# Reading the interface between a minibinder and ribosomal protein bS20

The target is bS20, a protein of the bacterial small ribosomal subunit.

Target sequence: MANHKSALKRNRQSIVRRDRNRINRSKVKTVIKKIEAAMEVEDSVEKAQEALVAAIPVIERASVKGAFHKKTASRKVSRLTKKVNNFARSKESAA

Starting minibinder, 83 residues: GPMEEYTYEEAIEFIRRVVKDPEEREYHLNLFISLYKNHREALARGENKRFYFVLYAPSEEEGYRVAYLFLLKGGEIKIRRLN

The predicted pose of the binder on its target:
């Protein structure tokens, strides 16, 4: 019998998990915004690359903790990596 | 063997080995070659900057994508895995 106490325990664990996932998704949004700002506002290859290097473990950790499906995290990192690498190439070639 | 420092040719070979898709491989090779050339030119101008290049590719051995940081500093190339 999945009794009342078991249902209450599952509910408490679900709330904690949702809060953790929300926090981890928020951390990912923050690091992505830093990368984008480094390219769009600061127009700095060095800052964009440093932000990308810092963001990769944050995004991967969020996936490990269940805030994203593994494929979603992989796609995010791939897109950001290409954006920053292309940005760096365009700035160095224009010199 | 140790993977801390690479010659230019060794870094090229690393990219060819780890990136299996031919189109992705050509993309990454061209990007690295361009960044390395610009790094060398900046050094010749007396600029003291670090350049990064990130390679993010599928790995059949690991079963997930692996990120490699290529650090270009002082004319040297170092490669480090990030995940």
């Amino acid at each position: 019998m999945a009794n009342h106490k078991s249902a209450l325990k599952r509910n408490r664990q679900s709330i904690v998990r949702r809060d953790r996932n929300r926090i981890n998704r928020s951390k990912v949004k923050t690091v992505i915004k830093k990368i984008e700002a480094a390219m769009e506002v600061e127009d700095s290859v060095e800052k964009a690359q440093e932000a990308l290097v810092a963001a990769i473990p944050v995004i991967e950790r969020a996936s490990v903790k269940g805030a994203f499906h593994k494929k979603t995290a992989s796609r995010k990192v791939s897109r950001l990596t290409k954006k920053v690498n292309n940005f760096a190439r365009s700035k160095e070639s224009a010199a | 063997g140790p993977m801390e420092e690479y010659t230019y040719e060794e870094a090229i070979e690393f990219i060819r080995r780890v990136v299996k898709d031919p189109e992705e491989r050509e993309y990454h090779l061209n990007l690295f070659i361009s960044l390395y050339k610009n790094h060398r030119e900046a050094l010749a101008r007396g600029e003291n900057k670090r350049f990064y290049f990130v390679l993010y590719a599928p790995s059949e051995e690991e079963g997930y994508r692996v990120a490699y940081l290529f650090l270009l500093k002082g004319g040297e190339i170092k490669i480090r895995r990030l995940n």

The site lies on the target's helices. The binder's strand 1 runs past target Gln49, Leu52, Thr81 and Asn85, reaching target Glu92 at one end and target Glu60 and Val77 at the other. Its helix 2 faces the target from Lys82 to Glu92, and its strand 2 rests against target Ile56.

The structures are computed, and every outcome reflects a predicted interface rather than a measured affinity. Each trial mutates the binder and is compared with the baseline, the best design up to that point.

## Helix 2, strand 1 and the binder's C-terminus

Trial 1 is S34K, and its predicted affinity is compromised. Binder Ser34, on helix 2, only grazes target Arg89. Lysine would put a long, positive side chain beside that arginine, so repulsion or crowding is plausible, but the variant cannot be placed reliably enough to check. Ser34 stays.

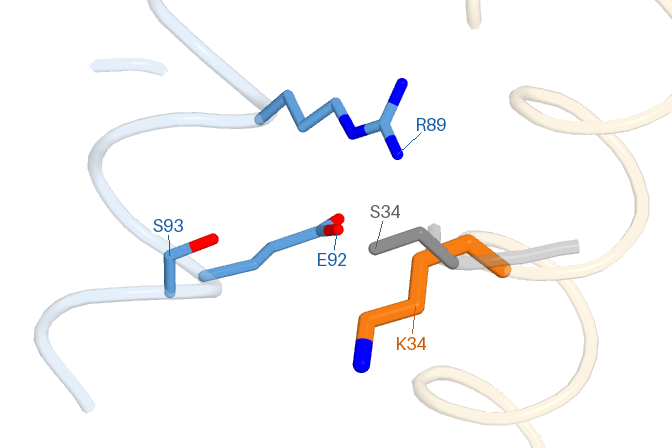
S34K near target Arg89, Glu92 and Ser93, with the old side chain in gray, the new one in orange and target residues in blue. Dashes in these pictures mark polar contacts in a single prediction; the text follows the consensus of the predictions, so the two can differ.

In trial 2, predicted binding strength for the F51Y variant seems level with the baseline. Binder Phe51, on strand 1, lies against target Glu92, whereas the tyrosine finds no lasting contact. That bit of packing apparently contributes little, and the baseline is unchanged.

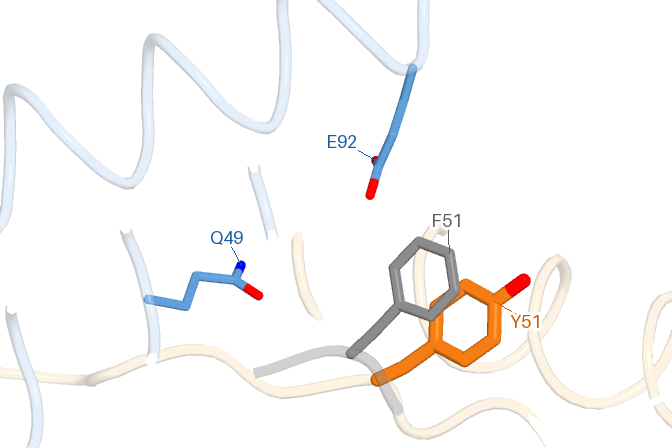
F51Y with target Gln49 and Glu92.

With N83Y in place in trial 3, predicted binding falls. Asn83, the binder's last residue, sits in a loop just within reach of target Glu60. The variant has no dependable bound structure. A large ring may be hard to accommodate here, though so faint a starting contact explains little. Asn83 is kept.

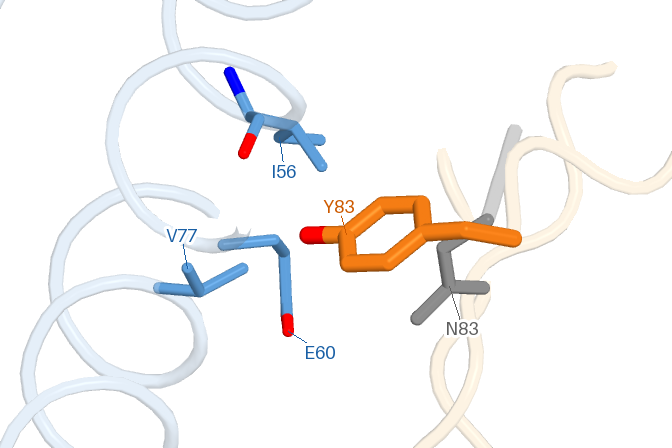
N83Y laid onto the earlier design's pose, with target Ile56, Glu60 and Val77.

## Around target Asn85 and Glu92

With V54Q, in trial 4, the binder is predicted to hold the target less tightly. Binder Val54, on strand 1, nestles against target Leu52 and Thr81 and makes a backbone hydrogen bond with target Asn85. Valine is compact, nonpolar and well suited to a strand. The longer, polar glutamine probably fits this patch poorly, although its position is too uncertain to show how. Val54 remains.

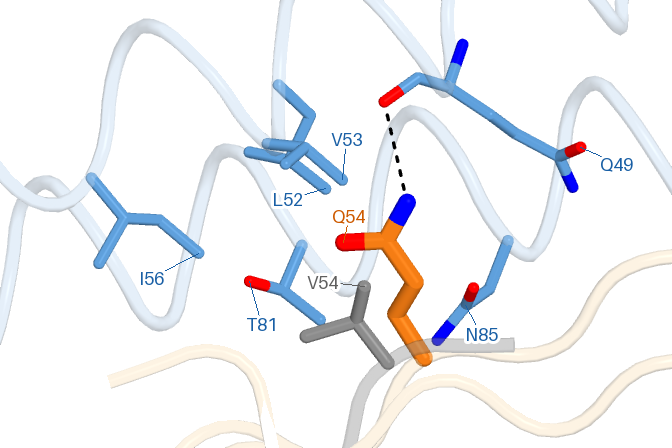
V54Q among target Gln49, Leu52, Val53, Ile56, Thr81 and Asn85.

Given L31E+A67V in trial 5, the model would expect diminished binding. On helix 2, binder Leu31 lies across target Asn85 and Arg89, and on strand 2, binder Ala67 meets target Ile56. Glutamate replaces a nonpolar surface with a charge, and valine adds bulk where a methyl group already makes contact. Either could be responsible, and no trustworthy complex emerges to distinguish them. Neither is kept.

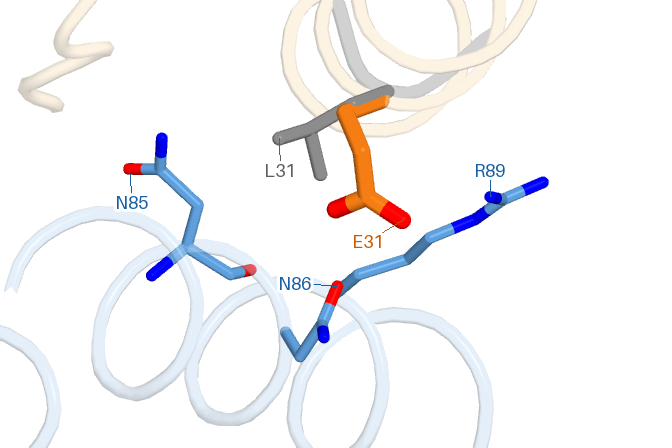
L31E laid onto the earlier design's pose, with target Asn85, Asn86 and Arg89.

Trial 6 makes F51M+Y64A, and modelled affinity is essentially unaltered. Binder Met51 leans on target Glu92 as the phenylalanine does. Binder position 64, on strand 2, has no consistent target partner as either tyrosine or alanine. Binder Ala67 loses touch with target Ile56, at no evident net cost. Neither aromatic ring seems essential, and the baseline stands.

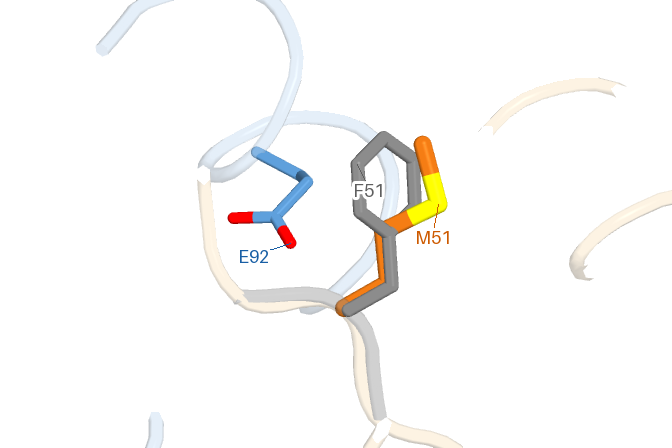
F51M beside target Glu92, with the old binder laid onto the new pose.

In trial 7, computed binding strength for the L31D variant seems lower than for the baseline. Binder Leu31's contacts with target Asn85 and Arg89 again give way to an uncertain placement. An acid near an arginine looks attractive on paper, but arginine also has a hydrocarbon stem that leucine can lean on. Both acidic variants are consistent with a preference for nonpolar packing here, and aspartate is also a poor helix former. Leu31 stays.

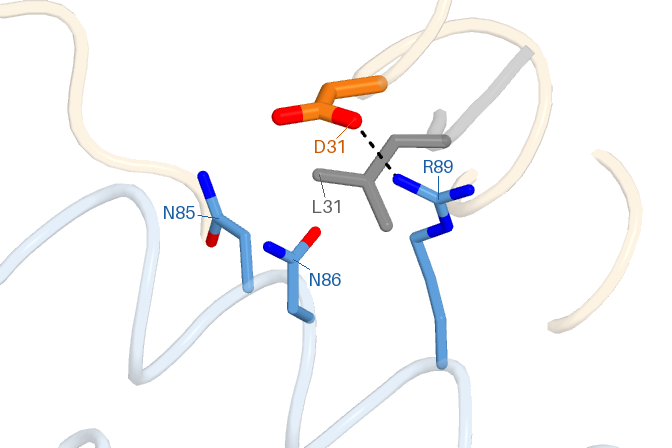
L31D with target Asn85, Asn86 and Arg89.

## From target Gln49 to Val77

With Y52T+L82I in place in trial 8, predicted binding rises. Binder Tyr52, on strand 1, rests against target Gln49 and shares a backbone hydrogen bond with it. Threonine keeps that bond and trades the packing for a second hydrogen bond to Gln49. In the binder's terminal loop, Leu82 skims target Ile56, while Ile82 lightly meets target Val53 as well. A short, strand-friendly residue with a hydroxyl plausibly suits the glutamine's amide, but the mutations arrive together, so neither earns sole credit. Both enter the baseline.

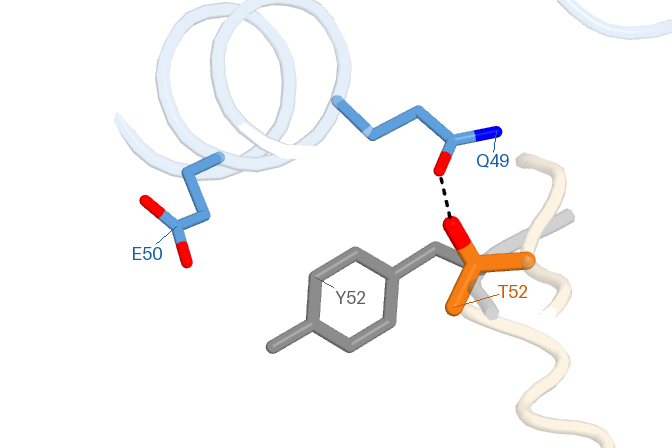
Y52T with target Gln49 and Glu50.

With Y56V, in trial 9, the binder is predicted to hold the target far more tightly. Binder Tyr56, on strand 1, hydrogen-bonds to target Glu60 and spreads over target Ser74, Val77, Ser78 and Thr81. Valine instead sits against target Ile56 and Val77, both nonpolar, and the binder shifts on the target.

In the new position, binder Glu24 hydrogen-bonds to target Ser78 and binder Tyr27 to target Asn85, while binder Thr52 moves its backbone hydrogen bond from target Gln49 to Glu92. Binder Arg50 gives up a salt bridge with target Glu46, and binder Val54 leaves target Thr81. The smaller side chain probably lets the whole binder seat better, so a residue with many contacts need not be the best fit. Y56V is carried forward.

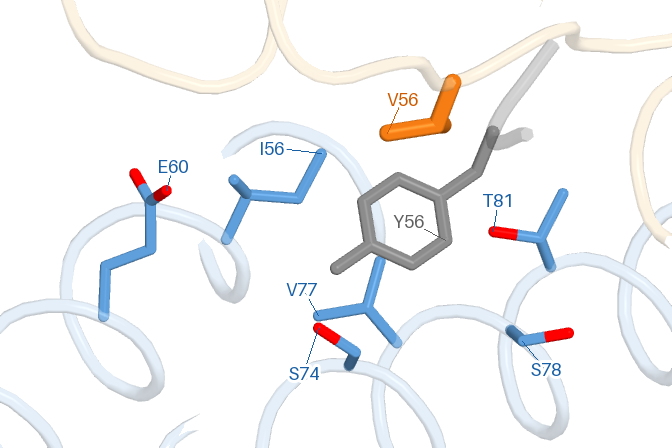
Y56V among target Ile56, Glu60, Ser74, Val77, Ser78 and Thr81.

Given N83E in trial 10, the model would expect weaker binding. Binder Asn83 now brushes target Val53, and glutamate does no more. Farther off, binder Phe53 stops packing against target Asn85, as does binder Arg65 against target Val77. Those losses may matter, but the local contacts do not explain them. The baseline retains Asn83.

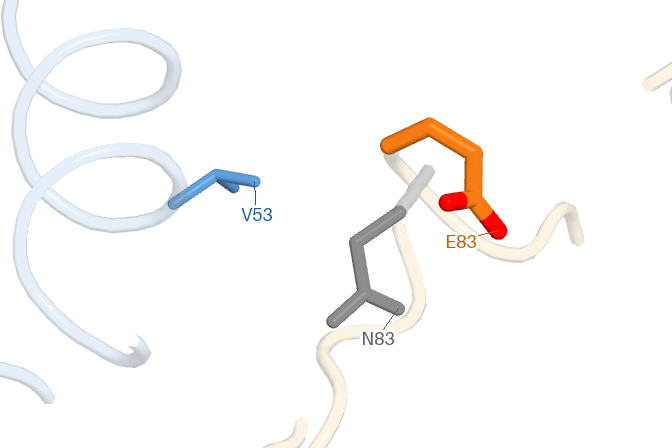
N83E beside target Val53.

## Along the target helix from Thr81 to Ser93

Trial 11 combines H28S+F51Y, and predicted affinity is severely compromised. Binder His28, on helix 2, lightly touches target Thr81 and Asn85, while serine keeps no stable contact. Binder Tyr51 lies more fully against target Glu92 than Phe51 does. Binder Tyr27 switches its hydrogen bond from target Asn85 to Asn86, and binder Val56 picks up target Thr81. Meanwhile, binder Leu31 parts from target Arg89, and binder Arg65 loses its salt bridge with target Glu60.

Since F51Y alone is neutral in trial 2, suspicion falls on the small serine, which may leave a gap or weaken the helix. That earlier comparison uses a different baseline, however, so the blame is tentative. Neither mutation is kept.

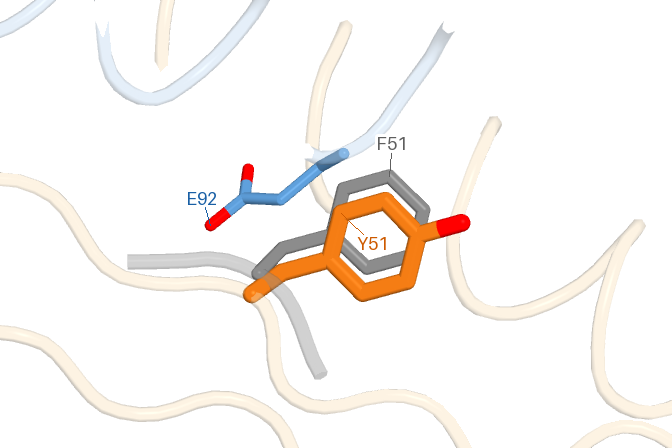
F51Y beside target Glu92.

In trial 12, modelled binding strength for the N38E variant seems higher than for the baseline. Binder Asn38, on helix 2, has no lasting target contact at this stage. Glutamate forms a salt bridge with target Arg89 and a hydrogen bond with target Ser93. Binder Phe51 also settles against Ser93, although binder Leu31 slips off Arg89. The added reach and negative charge likely suit this arginine. Compare the acids at binder position 31, which fare worse near the same residue: where a charge sits appears to matter as much as its sign. N38E joins the baseline.

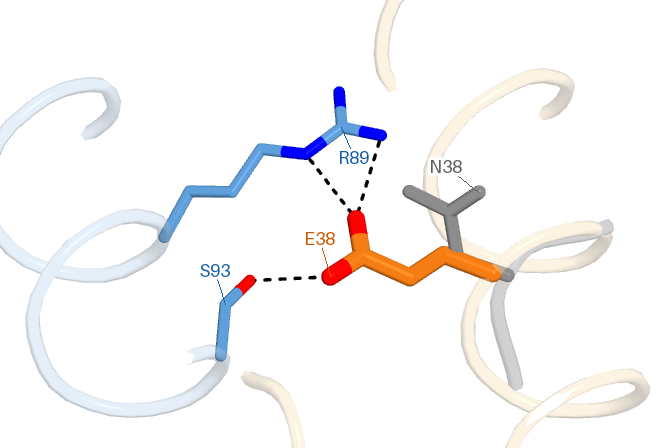
N38E with target Arg89 and Ser93.

With T52K+F53Y in place in trial 13, predicted binding falls sharply. Binder Thr52 hydrogen-bonds to target Gln49 and Glu92, with a backbone bond to Glu92 as well. Lysine exchanges these for a salt bridge with target Glu46 and a backbone bond to Gln49. Next door, binder residue 53 rests on target Asn85 with either ring. Binder Glu24 gains a salt bridge with target Lys82, but packing is lost between binder Phe51 and target Ser93, and between binder Arg65 and target Ile56. The new salt bridges may be poor compensation for threonine's network, though the tyrosine's hydroxyl could also contribute. Both mutations are dropped.

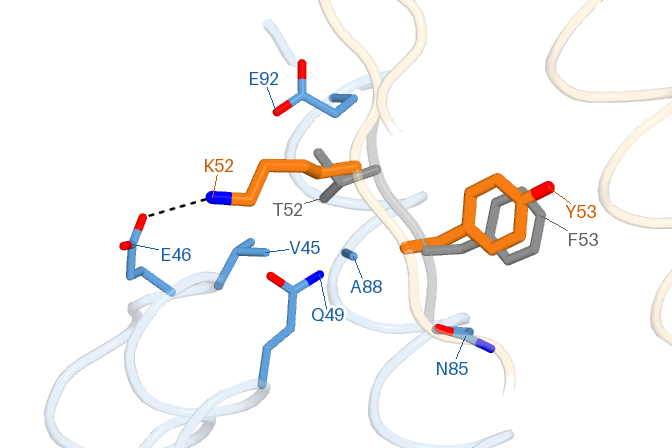
T52K+F53Y with target Val45, Glu46, Gln49, Asn85, Ala88 and Glu92.

With H28Y, in trial 14, the binder is expected to hold the target about as tightly. Binder His28 just reaches target Thr81, and tyrosine makes similarly faint contact with Thr81 and target Asn85. The salt bridge between binder Glu24 and target Lys82 appears again, without a net benefit. There seems to be room for either ring at this fringe position, and His28 stays.

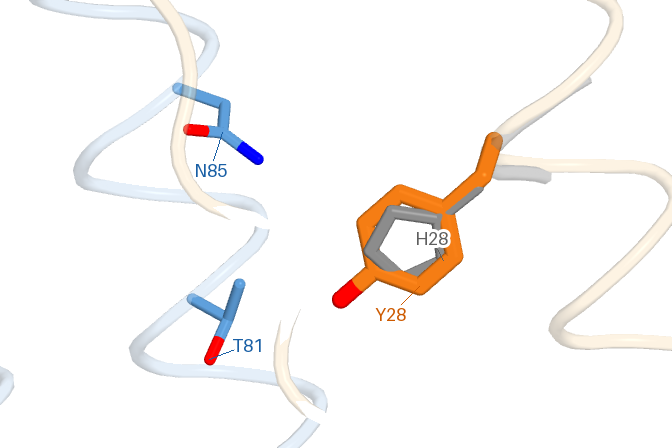
H28Y near target Thr81 and Asn85.

## The binder's strands and terminal loop

Given F51Y+I82L in trial 15, the model would expect roughly unaltered binding. Binder Phe51 lies against target Glu92 and Ser93, which tyrosine only grazes. Binder residue 82 meets target Val53 as either isoleucine or leucine, as befits two similar nonpolar side chains. This hints that Thr52 matters more in trial 8, without isolating it. The baseline keeps Phe51 and Ile82.

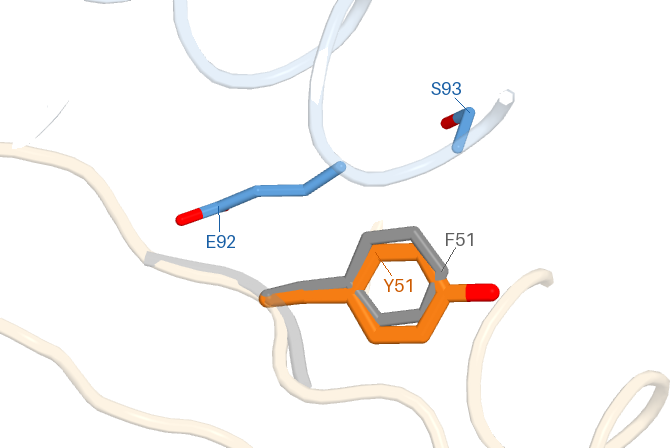
F51Y with target Glu92 and Ser93.

Trial 16 is R65F, and computed affinity is about the same. Binder Arg65, on strand 2, stretches over target Ile56, Glu60 and Val77, with a salt bridge and a backbone hydrogen bond to Glu60 and a hydrogen bond to target Ser74. Phenylalanine preserves the packing and backbone bond and lies against Ser74, but loses the polar side-chain links. Elsewhere, binder Glu24 pairs with target Lys82, and binder Val56 meets target Thr81. These gains may offset the losses, or covering the patch may matter more than charge. Arg65 remains.

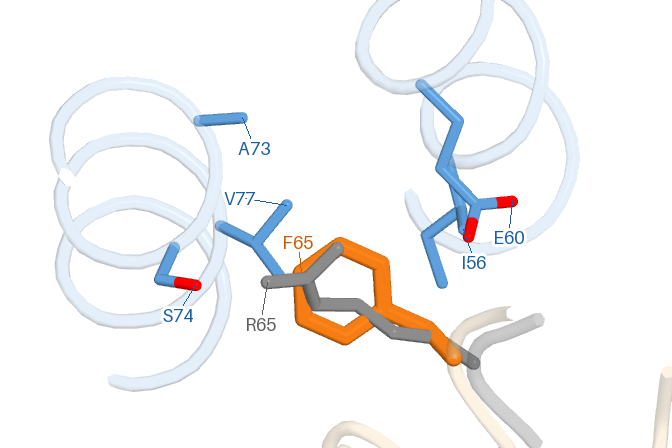
R65F among target Ile56, Glu60, Ala73, Ser74 and Val77.

## The whole interface

The best design overall is that of trial 12, carrying N38E+Y52T+Y56V+L82I. Its interface is confidently modelled, and it is predicted to bind far better than the starting design.

Final sequence: GPMEEYTYEEAIEFIRRVVKDPEEREYHLNLFISLYKEHREALARGENKRFTFVLVAPSEEEGYRVAYLFLLKGGEIKIRRIN

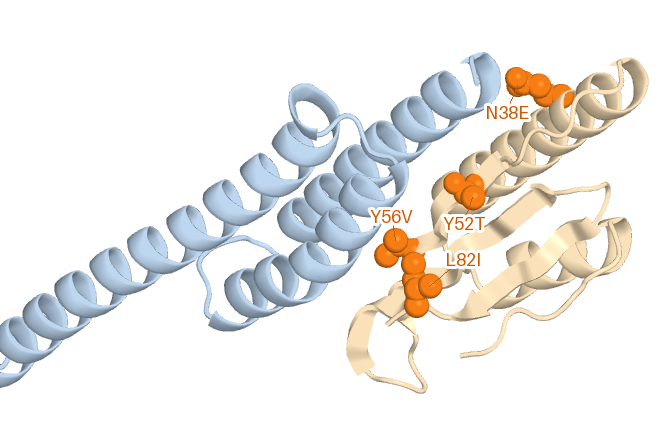
The final complex, with the target in pale blue, the binder in pale orange and the side chains that differ from the start as orange spheres.

The predictions favor compact, beta-branched residues along the binder's strand 1: Thr52 to hydrogen-bond with target Gln49 and Glu92, Val54 against target Leu52 with a backbone bond to target Asn85, and Val56 against target Ile56 and Val77. Binder position 65 helps cover that last patch with a large side chain, either arginine or phenylalanine.

On the binder's helix 2, they favor nonpolar Leu31 against target Asn85, with small, polar Ser34 and acidic Glu38 engaging target Arg89. Binder Glu24 and Tyr27 add hydrogen bonds, though neither is varied. Binder position 51 tolerates several bulky side chains, and 82 accepts leucine or isoleucine.

The binder substitutions to avoid, by these predictions, are aspartate at 31, lysine at 34, glutamine at 54, a return to tyrosine at 56, and tyrosine or glutamate at 83. The pairs L31E+A67V, H28S+F51Y and T52K+F53Y are also disfavored, though the blame within each remains uncertain.